# Nanobody edits against a cytochrome c oxidase subunit

The target was a cytochrome c oxidase subunit from Clupeocephala.

Target sequence: MAEDIKTKLENYRTAPFDARFPNQNQTRNCWSNYLDYHRCQKALEAKGEDTLPCQWYKRVYTSLCPISWVQKWDDQRAEGTFPGKI

Starting nanobody, numbered sequentially along the chain: QVQLVESGGGLVQPGGSLRLSCAASGFTFSDYLMTWVRQAPGKGPEWIATILIDGFTLYADSTKGRFTISRDNAKNTLYLQMTSLKPEDTALYYCAREDFDPEEEEDFEYRGPGTQVTVSS

Predicted complex (target, then binder):
Amino acid sequence: MAEDIKTKLENYRTAPFDARFPNQNQTRNCWSNYLDYHRCQKALEAKGEDTLPCQWYKRVYTSLCPISWVQKWDDQRAEGTFPGKI
Amino acid sequence: QVQLVESGGGLVQPGGSLRLSCAASGFTFSDYLMTWVRQAPGKGPEWIATILIDGFTLYADSTKGRFTISRDNAKNTLYLQMTSLKPEDTALYYCAREDFDPEEEEDFEYRGPGTQVTVSS
Repeated sequence: MAEDIKTKLENYRTAPFDARFPNQNQTRNCWSNYLDYHRCQKALEAKGEDTLPCQWYKRVYTSLCPISWVQKWDDQRAEGTFPGKI
Repeated sequence: QVQLVESGGGLVQPGGSLRLSCAASGFTFSDYLMTWVRQAPGKGPEWIATILIDGFTLYADSTKGRFTISRDNAKNTLYLQMTSLKPEDTALYYCAREDFDPEEEEDFEYRGPGTQVTVSS
């Protein structure tokens, strides 16, 4: 059913960021800080350095991200299925 | 299924006050940040306020100091207290839950049908 693919895309709401809602990108802010926390952890651990500075990113994403998203992403990282690049 | 239903709108005189409510169901309300948006006739949607999971609040400049966002997680309800209302506040007000697709890196939202606020003499 070829028309179902177009309908799925429209219903999925794949439209680009709407400039009329400039402050509605808190979910991107959530995502960016989640990634940056884990990237920071990985980089500093590889250097043998104190990872305390990374904790700022964690404080930010904890206030922005739905709790269930963080749990899902933590599980995905542990399983090797996380979609983000760390 | 995510559902958001707004109420509390109506006709009010300039300088008046209204309290809007948004009843949420179909998801764990306390896990999400929540947002109020308004849309005036012939205009695009305008962000009003957001309340974060930890209770921190963010406001648009146009309504800062006059509107207060709050939530009651036990009642799965989001609120917008509006004071010092002006004719330019006339709009359809709706609540929204932002969502994000990490594979597409795209935002999207669930919203309610809205509640009409009309500020007129």

All structures and binding changes described here were predicted by a computational model, and none was measured.

## The three CDR loops

Mutant 1 carried D31Y in CDR1, which presumably made it a weaker binder than the parent, at this point the starting design. The edit traded a small acid for a large aromatic side chain. Neither design could be placed reliably on the target, so no contacts explained the loss.

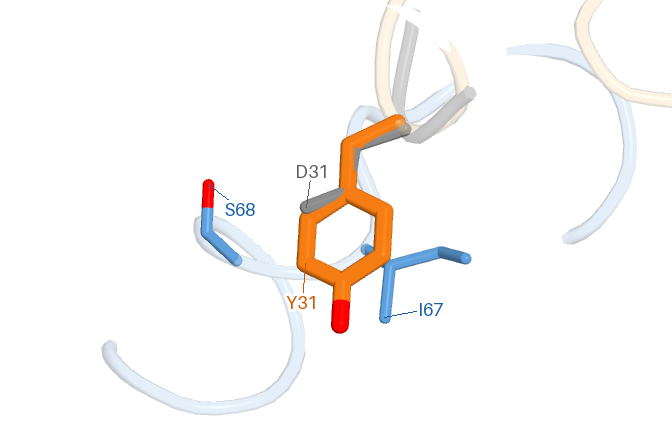
Binder edit D31Y near target I67 and S68, with the old side chain in gray, the new one in orange and target residues in blue. These views use one predicted model apiece and draw its polar contacts as dashes; the description keeps to bonds found in a majority of the models.

Mutant 2 combined F100M and E109H in CDR3, and its predicted binding fell short of the parent's. It lost a phenyl ring and a negative charge together. With the binding geometry still uncertain, neither edit could be singled out.

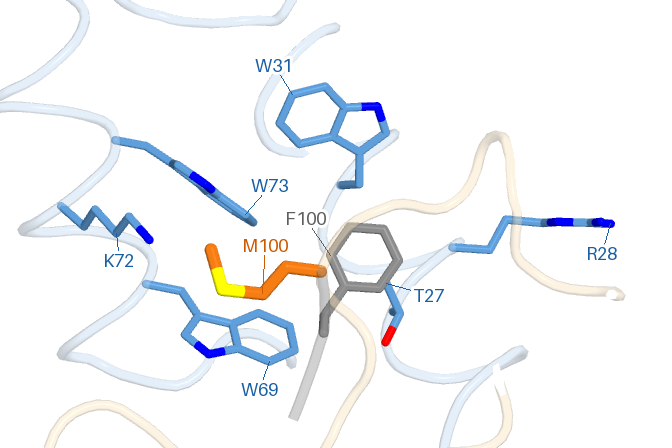
Binder edit F100M with target T27, R28, W31, W69, K72 and W73.

Mutant 3, D99H in CDR3, was assessed next and underperformed the parent in the model. An imidazole in place of the short acid brought no well-defined complex.

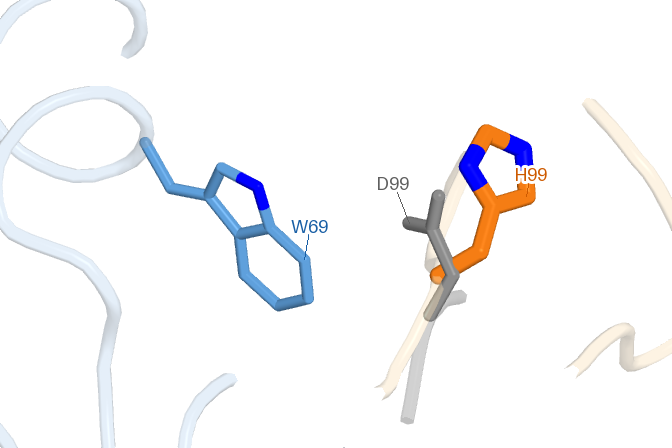
Binder edit D99H beside target W69, with the old binder laid onto the new pose.

When L52D in CDR2 was modeled as mutant 4, the complex was destabilized. A carboxylate is costlier to bury than leucine, which may have mattered, although the binder's position was too uncertain to tell.

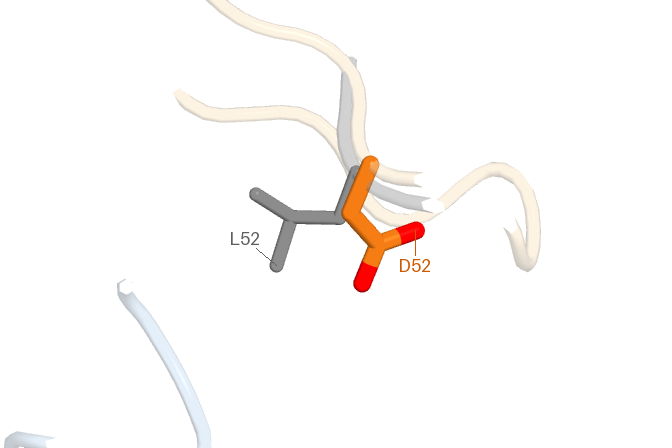
Binder edit L52D, with the old binder laid onto the new pose and no target residue near enough to draw.

## Along CDR3

Mutant 5 was modified through D99N and E104G, and its predicted affinity fell. The edits removed two negative charges, and glycine probably made the loop more flexible. The binder again had no settled position.

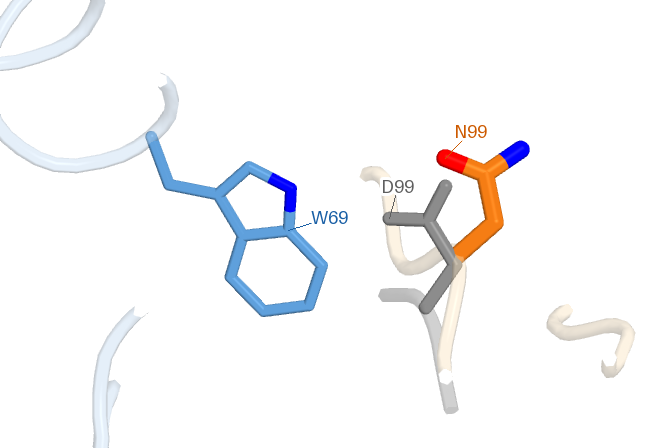
Binder edit D99N beside target W69, with the old binder superimposed on the new pose.

In mutant 6, E98H and E103W presumably left binding inferior to the parent's. Two glutamates became ring-bearing residues, but there were no dependable contacts to interpret.

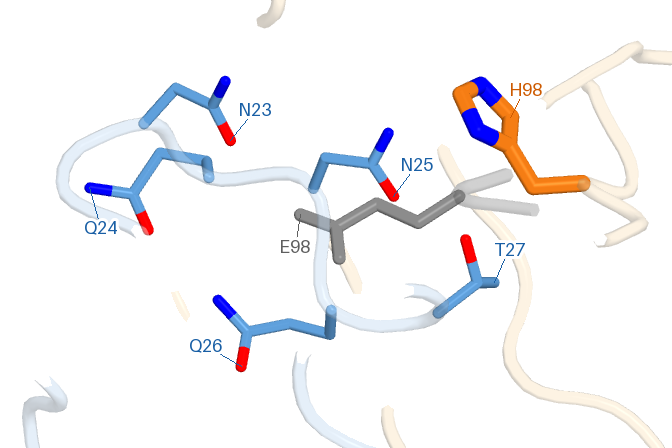
Binder edit E98H alongside target N23 through T27.

Mutant 7 carried F100M alone, and its computed binding trailed the parent's. Methionine was therefore unfavorable even without E109H. This suggested a preference for the rigid phenyl ring over a flexible chain, though no trustworthy structure supported the idea.

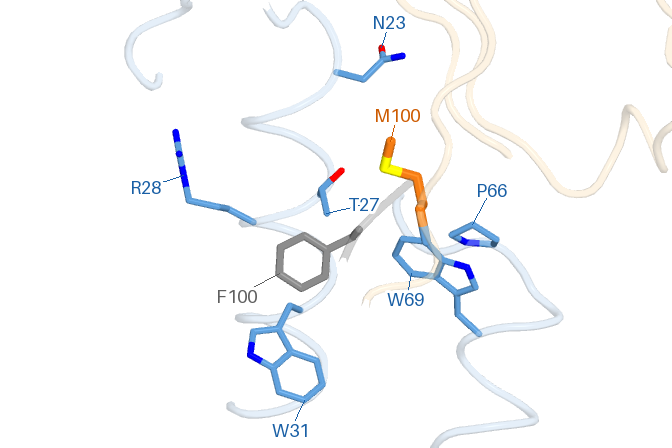
Binder edit F100M among target N23, T27, R28, W31, P66 and W69.

Mutant 8 paired D99E with D107V and, on assessment, far outperformed the parent in predicted binding. The binder now took a defined position. Its E99 lay against target W69 and hydrogen-bonded to it, while its V107 rested on target T27 and R28.

Glutamate keeps aspartate's charge but reaches one methylene farther, which may have brought the target's indole within range. Valine offers a compact nonpolar surface, plausibly easier to bury against threonine and the arginine stem than a carboxylate. Neither edit was tested alone, so the credit belonged to the pair. Both were carried forward in the new parent.

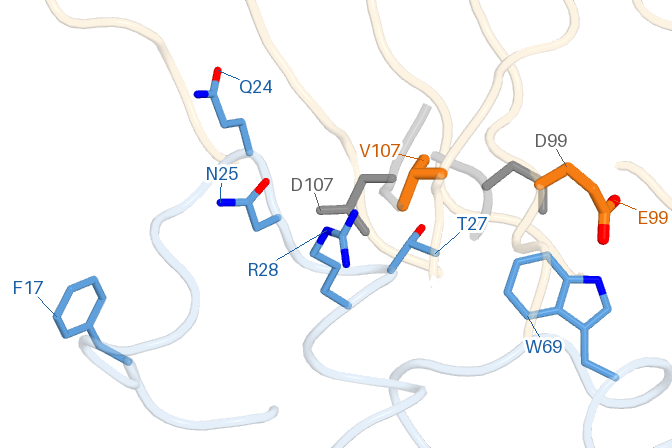
Binder edits D99E and D107V with target F17, Q24, N25, T27, R28 and W69.

## The surface around target T14, Q26 and T27

Modeling mutant 9, with L33Y in CDR1 and F56I in CDR2, gave a less stable complex than the parent's. Binder L33 had leaned on target Q26. Tyrosine kept that contact, reached target L64 and formed hydrogen bonds with target T27, including its backbone. Binder F56 had covered target T14, whereas isoleucine only grazed target S63.

The binder also shifted. Its D31 gained packing and a backbone hydrogen bond with target I67, and its D54 met target S63 but lost a hydrogen bond to target T14. Binder W47 and L52 left target Q24 and Q26, respectively. The new contacts apparently did not repay those given up.

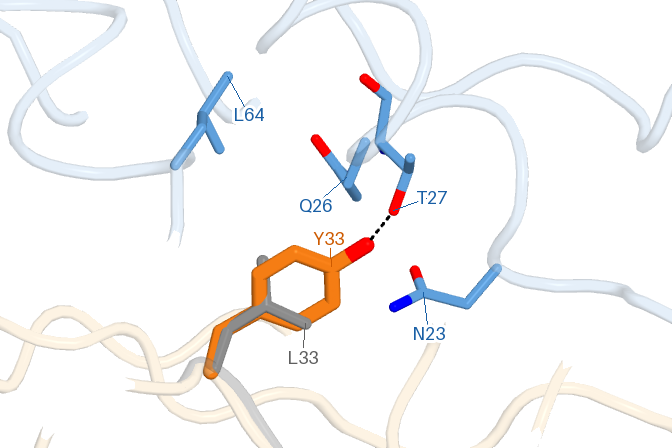
Binder edit L33Y with target N23, Q26, T27 and L64, the old binder laid onto the new pose.

Mutant 10 introduced F56V in CDR2 and E98D in CDR3, and expected affinity dropped. Valine made no lasting contact where phenylalanine had met target T14. The shorter acid at binder position 98 kept the hydrogen bond to target T27 and also pressed against that residue.

In the shifted complex, binder F100 reached target W73, but binder L33 and L52 lost target Q26, and binder W47 lost target Q24. Both mutants with a smaller residue at binder position 56 thus loosened the same patch. The ring may have steadied it, although each mutant carried a second edit.

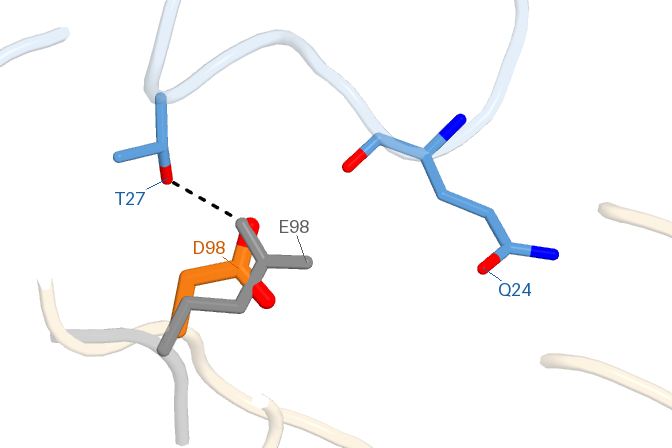
Binder edit E98D near target Q24 and T27.

## The surface around target R28, W31 and W69

Mutant 11 carried E99L in CDR3, which was predicted to make the binder far inferior to the parent. Glutamate had both touched and hydrogen-bonded to target W69. With leucine, the binder could no longer be placed with confidence. Binder V107 was evidently insufficient in this setting, and nonpolar bulk seemed a poor substitute for a long, acidic side chain.

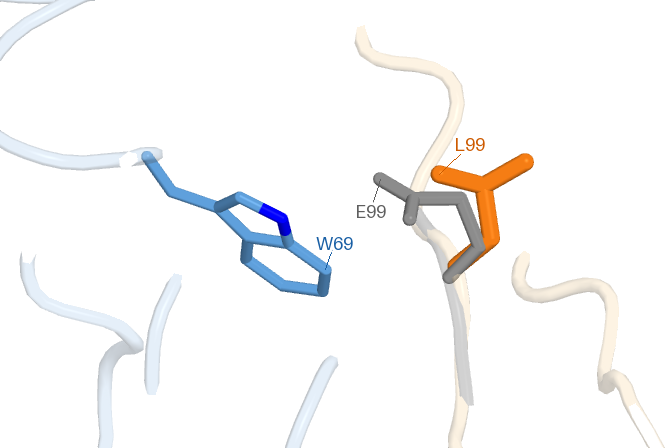
Binder edit E99L beside target W69.

Mutant 12, with Y32N in CDR1 and E105D in CDR3, underperformed the parent in computed binding. Binder Y32 had spanned target P66 and W69, but asparagine reached only the proline. Binder D105 kept the backbone hydrogen bond to target R28 and added a salt bridge there, while losing glutamate's hydrogen bond to target W31.

The binder moved, bringing its D31 against target I67 with a backbone hydrogen bond. Its L33 slid from target Q26 to L64, and its W47 and L52 came away from target Q24 and Q26. The salt bridge seemingly could not offset these losses and the reduced contact with both tryptophans.

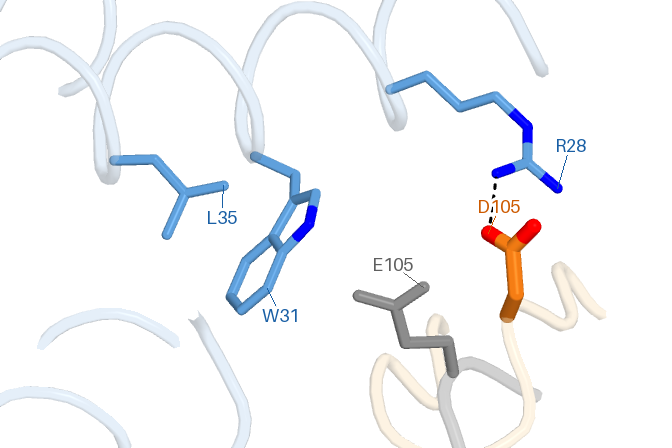
Binder edit E105D with target R28, W31 and L35.

Mutant 13 was assessed with L58V in CDR2 and F100L in CDR3, and its modeled binding fell far below the parent's. Binder L58 had touched target N23 and Q26, whereas the shorter valine kept only N23. Binder L100 retained phenylalanine's contacts with target T27, W31 and W69 and added W73.

Elsewhere, binder E99 lost its hydrogen bond to target W69, and binder P102 parted from target W73. Leucine may fit against tryptophans less well than a flat ring does, but the cost could not be divided between the edits.

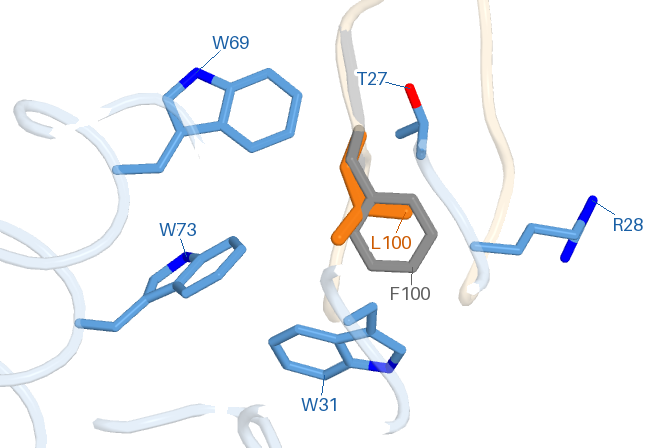
Binder edit F100L among target T27, R28, W31, W69 and W73.

When E103D and E105Y in CDR3 were modeled as mutant 14, the complex was greatly destabilized. In the parent, binder E103 had rested on target P83, and binder E105 had hydrogen bonds to target W31 and, through backbone, R28. The mutant had no reliable placement. Shorter reach at 103, or added bulk and lost charge at 105, could have been responsible.

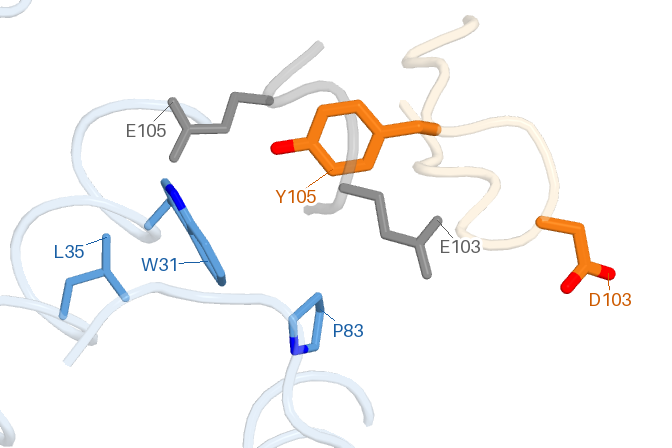
Binder edits E103D and E105Y with target W31, L35 and P83, the mutant laid onto the parent's pose.

Mutant 15 was modified through F108S in CDR3, and its predicted affinity rose. Neither side chain made steady contact with the target, and binder E99 lost its hydrogen bond to target W69, so the contacts did not explain the gain. A small polar residue may have let the loop settle more comfortably. F108S was carried forward in the new parent.

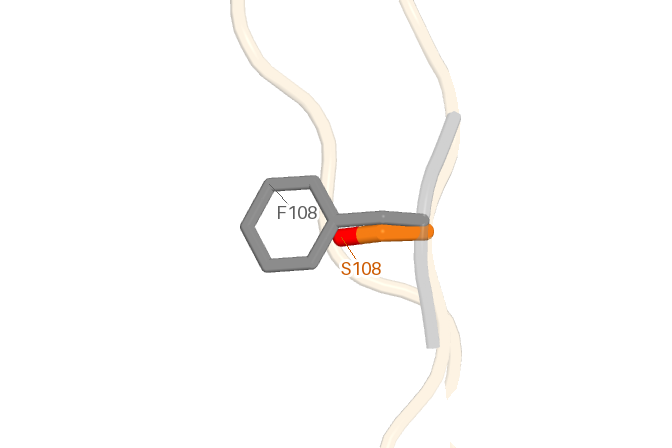
Binder edit F108S, with no target residue close enough to be drawn.

In mutant 16, F100Y and E106D in CDR3 presumably made binding weaker than the parent's. Tyrosine sat against target T27, W31 and W69, as phenylalanine had. Binder D106 formed a salt bridge with target R28, which glutamate had only brushed.

Binder E99 regained its hydrogen bond to target W69, while binder E105 lost its own to target W31. That loss, or the cost of burying a hydroxyl, may have outweighed the new polar contacts. Neither edit was kept.

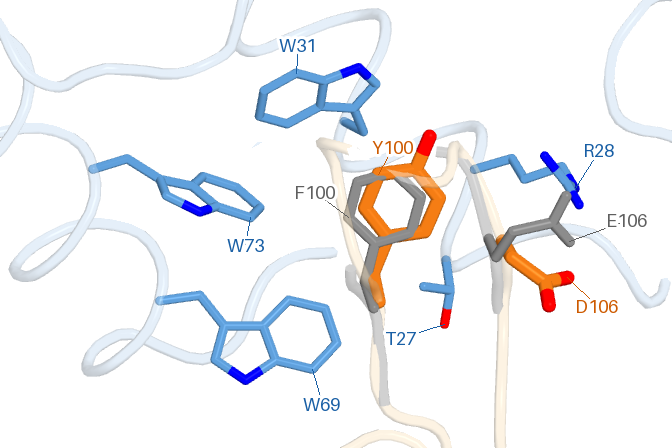
Binder edits F100Y and E106D with target T27, R28, W31, W69 and W73.

## The whole interface

The best design was mutant 15, carrying D99E, D107V and F108S. Its predicted binding was far better than the starting design's, and its interface was modeled with moderate confidence.

Final sequence: QVQLVESGGGLVQPGGSLRLSCAASGFTFSDYLMTWVRQAPGKGPEWIATILIDGFTLYADSTKGRFTISRDNAKNTLYLQMTSLKPEDTALYYCAREEFDPEEEEVSEYRGPGTQVTVSS

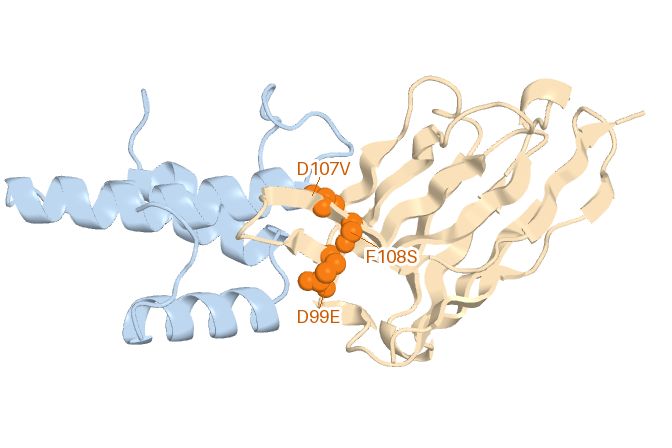
The final complex, with the target in pale blue, the binder in pale orange and side chains that differ from the start as orange spheres.

The predictions favored a CDR3 fitted against the target's tryptophans. Binder F100 lay on target T27, W31 and W69, and binder P102 on target W31, W73 and P83. Phenylalanine was preferred to methionine at 100, and mutants containing leucine or tyrosine there also lost ground. Glutamate at binder 99 against target W69, paired with valine at 107 against target T27 and R28, gave the large gain, although the E99 hydrogen bond proved dispensable. Long acidic side chains also appeared to suit binder 98, 103 and 105, facing target T27, P83 and W31, respectively. Small, polar serine was favored at binder 108.

Outside CDR3, the favored arrangement kept hydrophobic binder L33, W47, L52 and L58 over target N23, Q24 and Q26. Binder D54 and aromatic F56 met target T14, binder I53 met target C65, and aromatic binder Y32 spanned target P66 and W69.

The predictions argued against the single binder edits D31Y, L52D, D99H, E99L and F100M. Less directly, since the evidence came from paired edits, they discouraged shortening contact residues, shifting the binder away from target Q24 and Q26, and trading the hydrogen bond to target W31 for a salt bridge with target R28.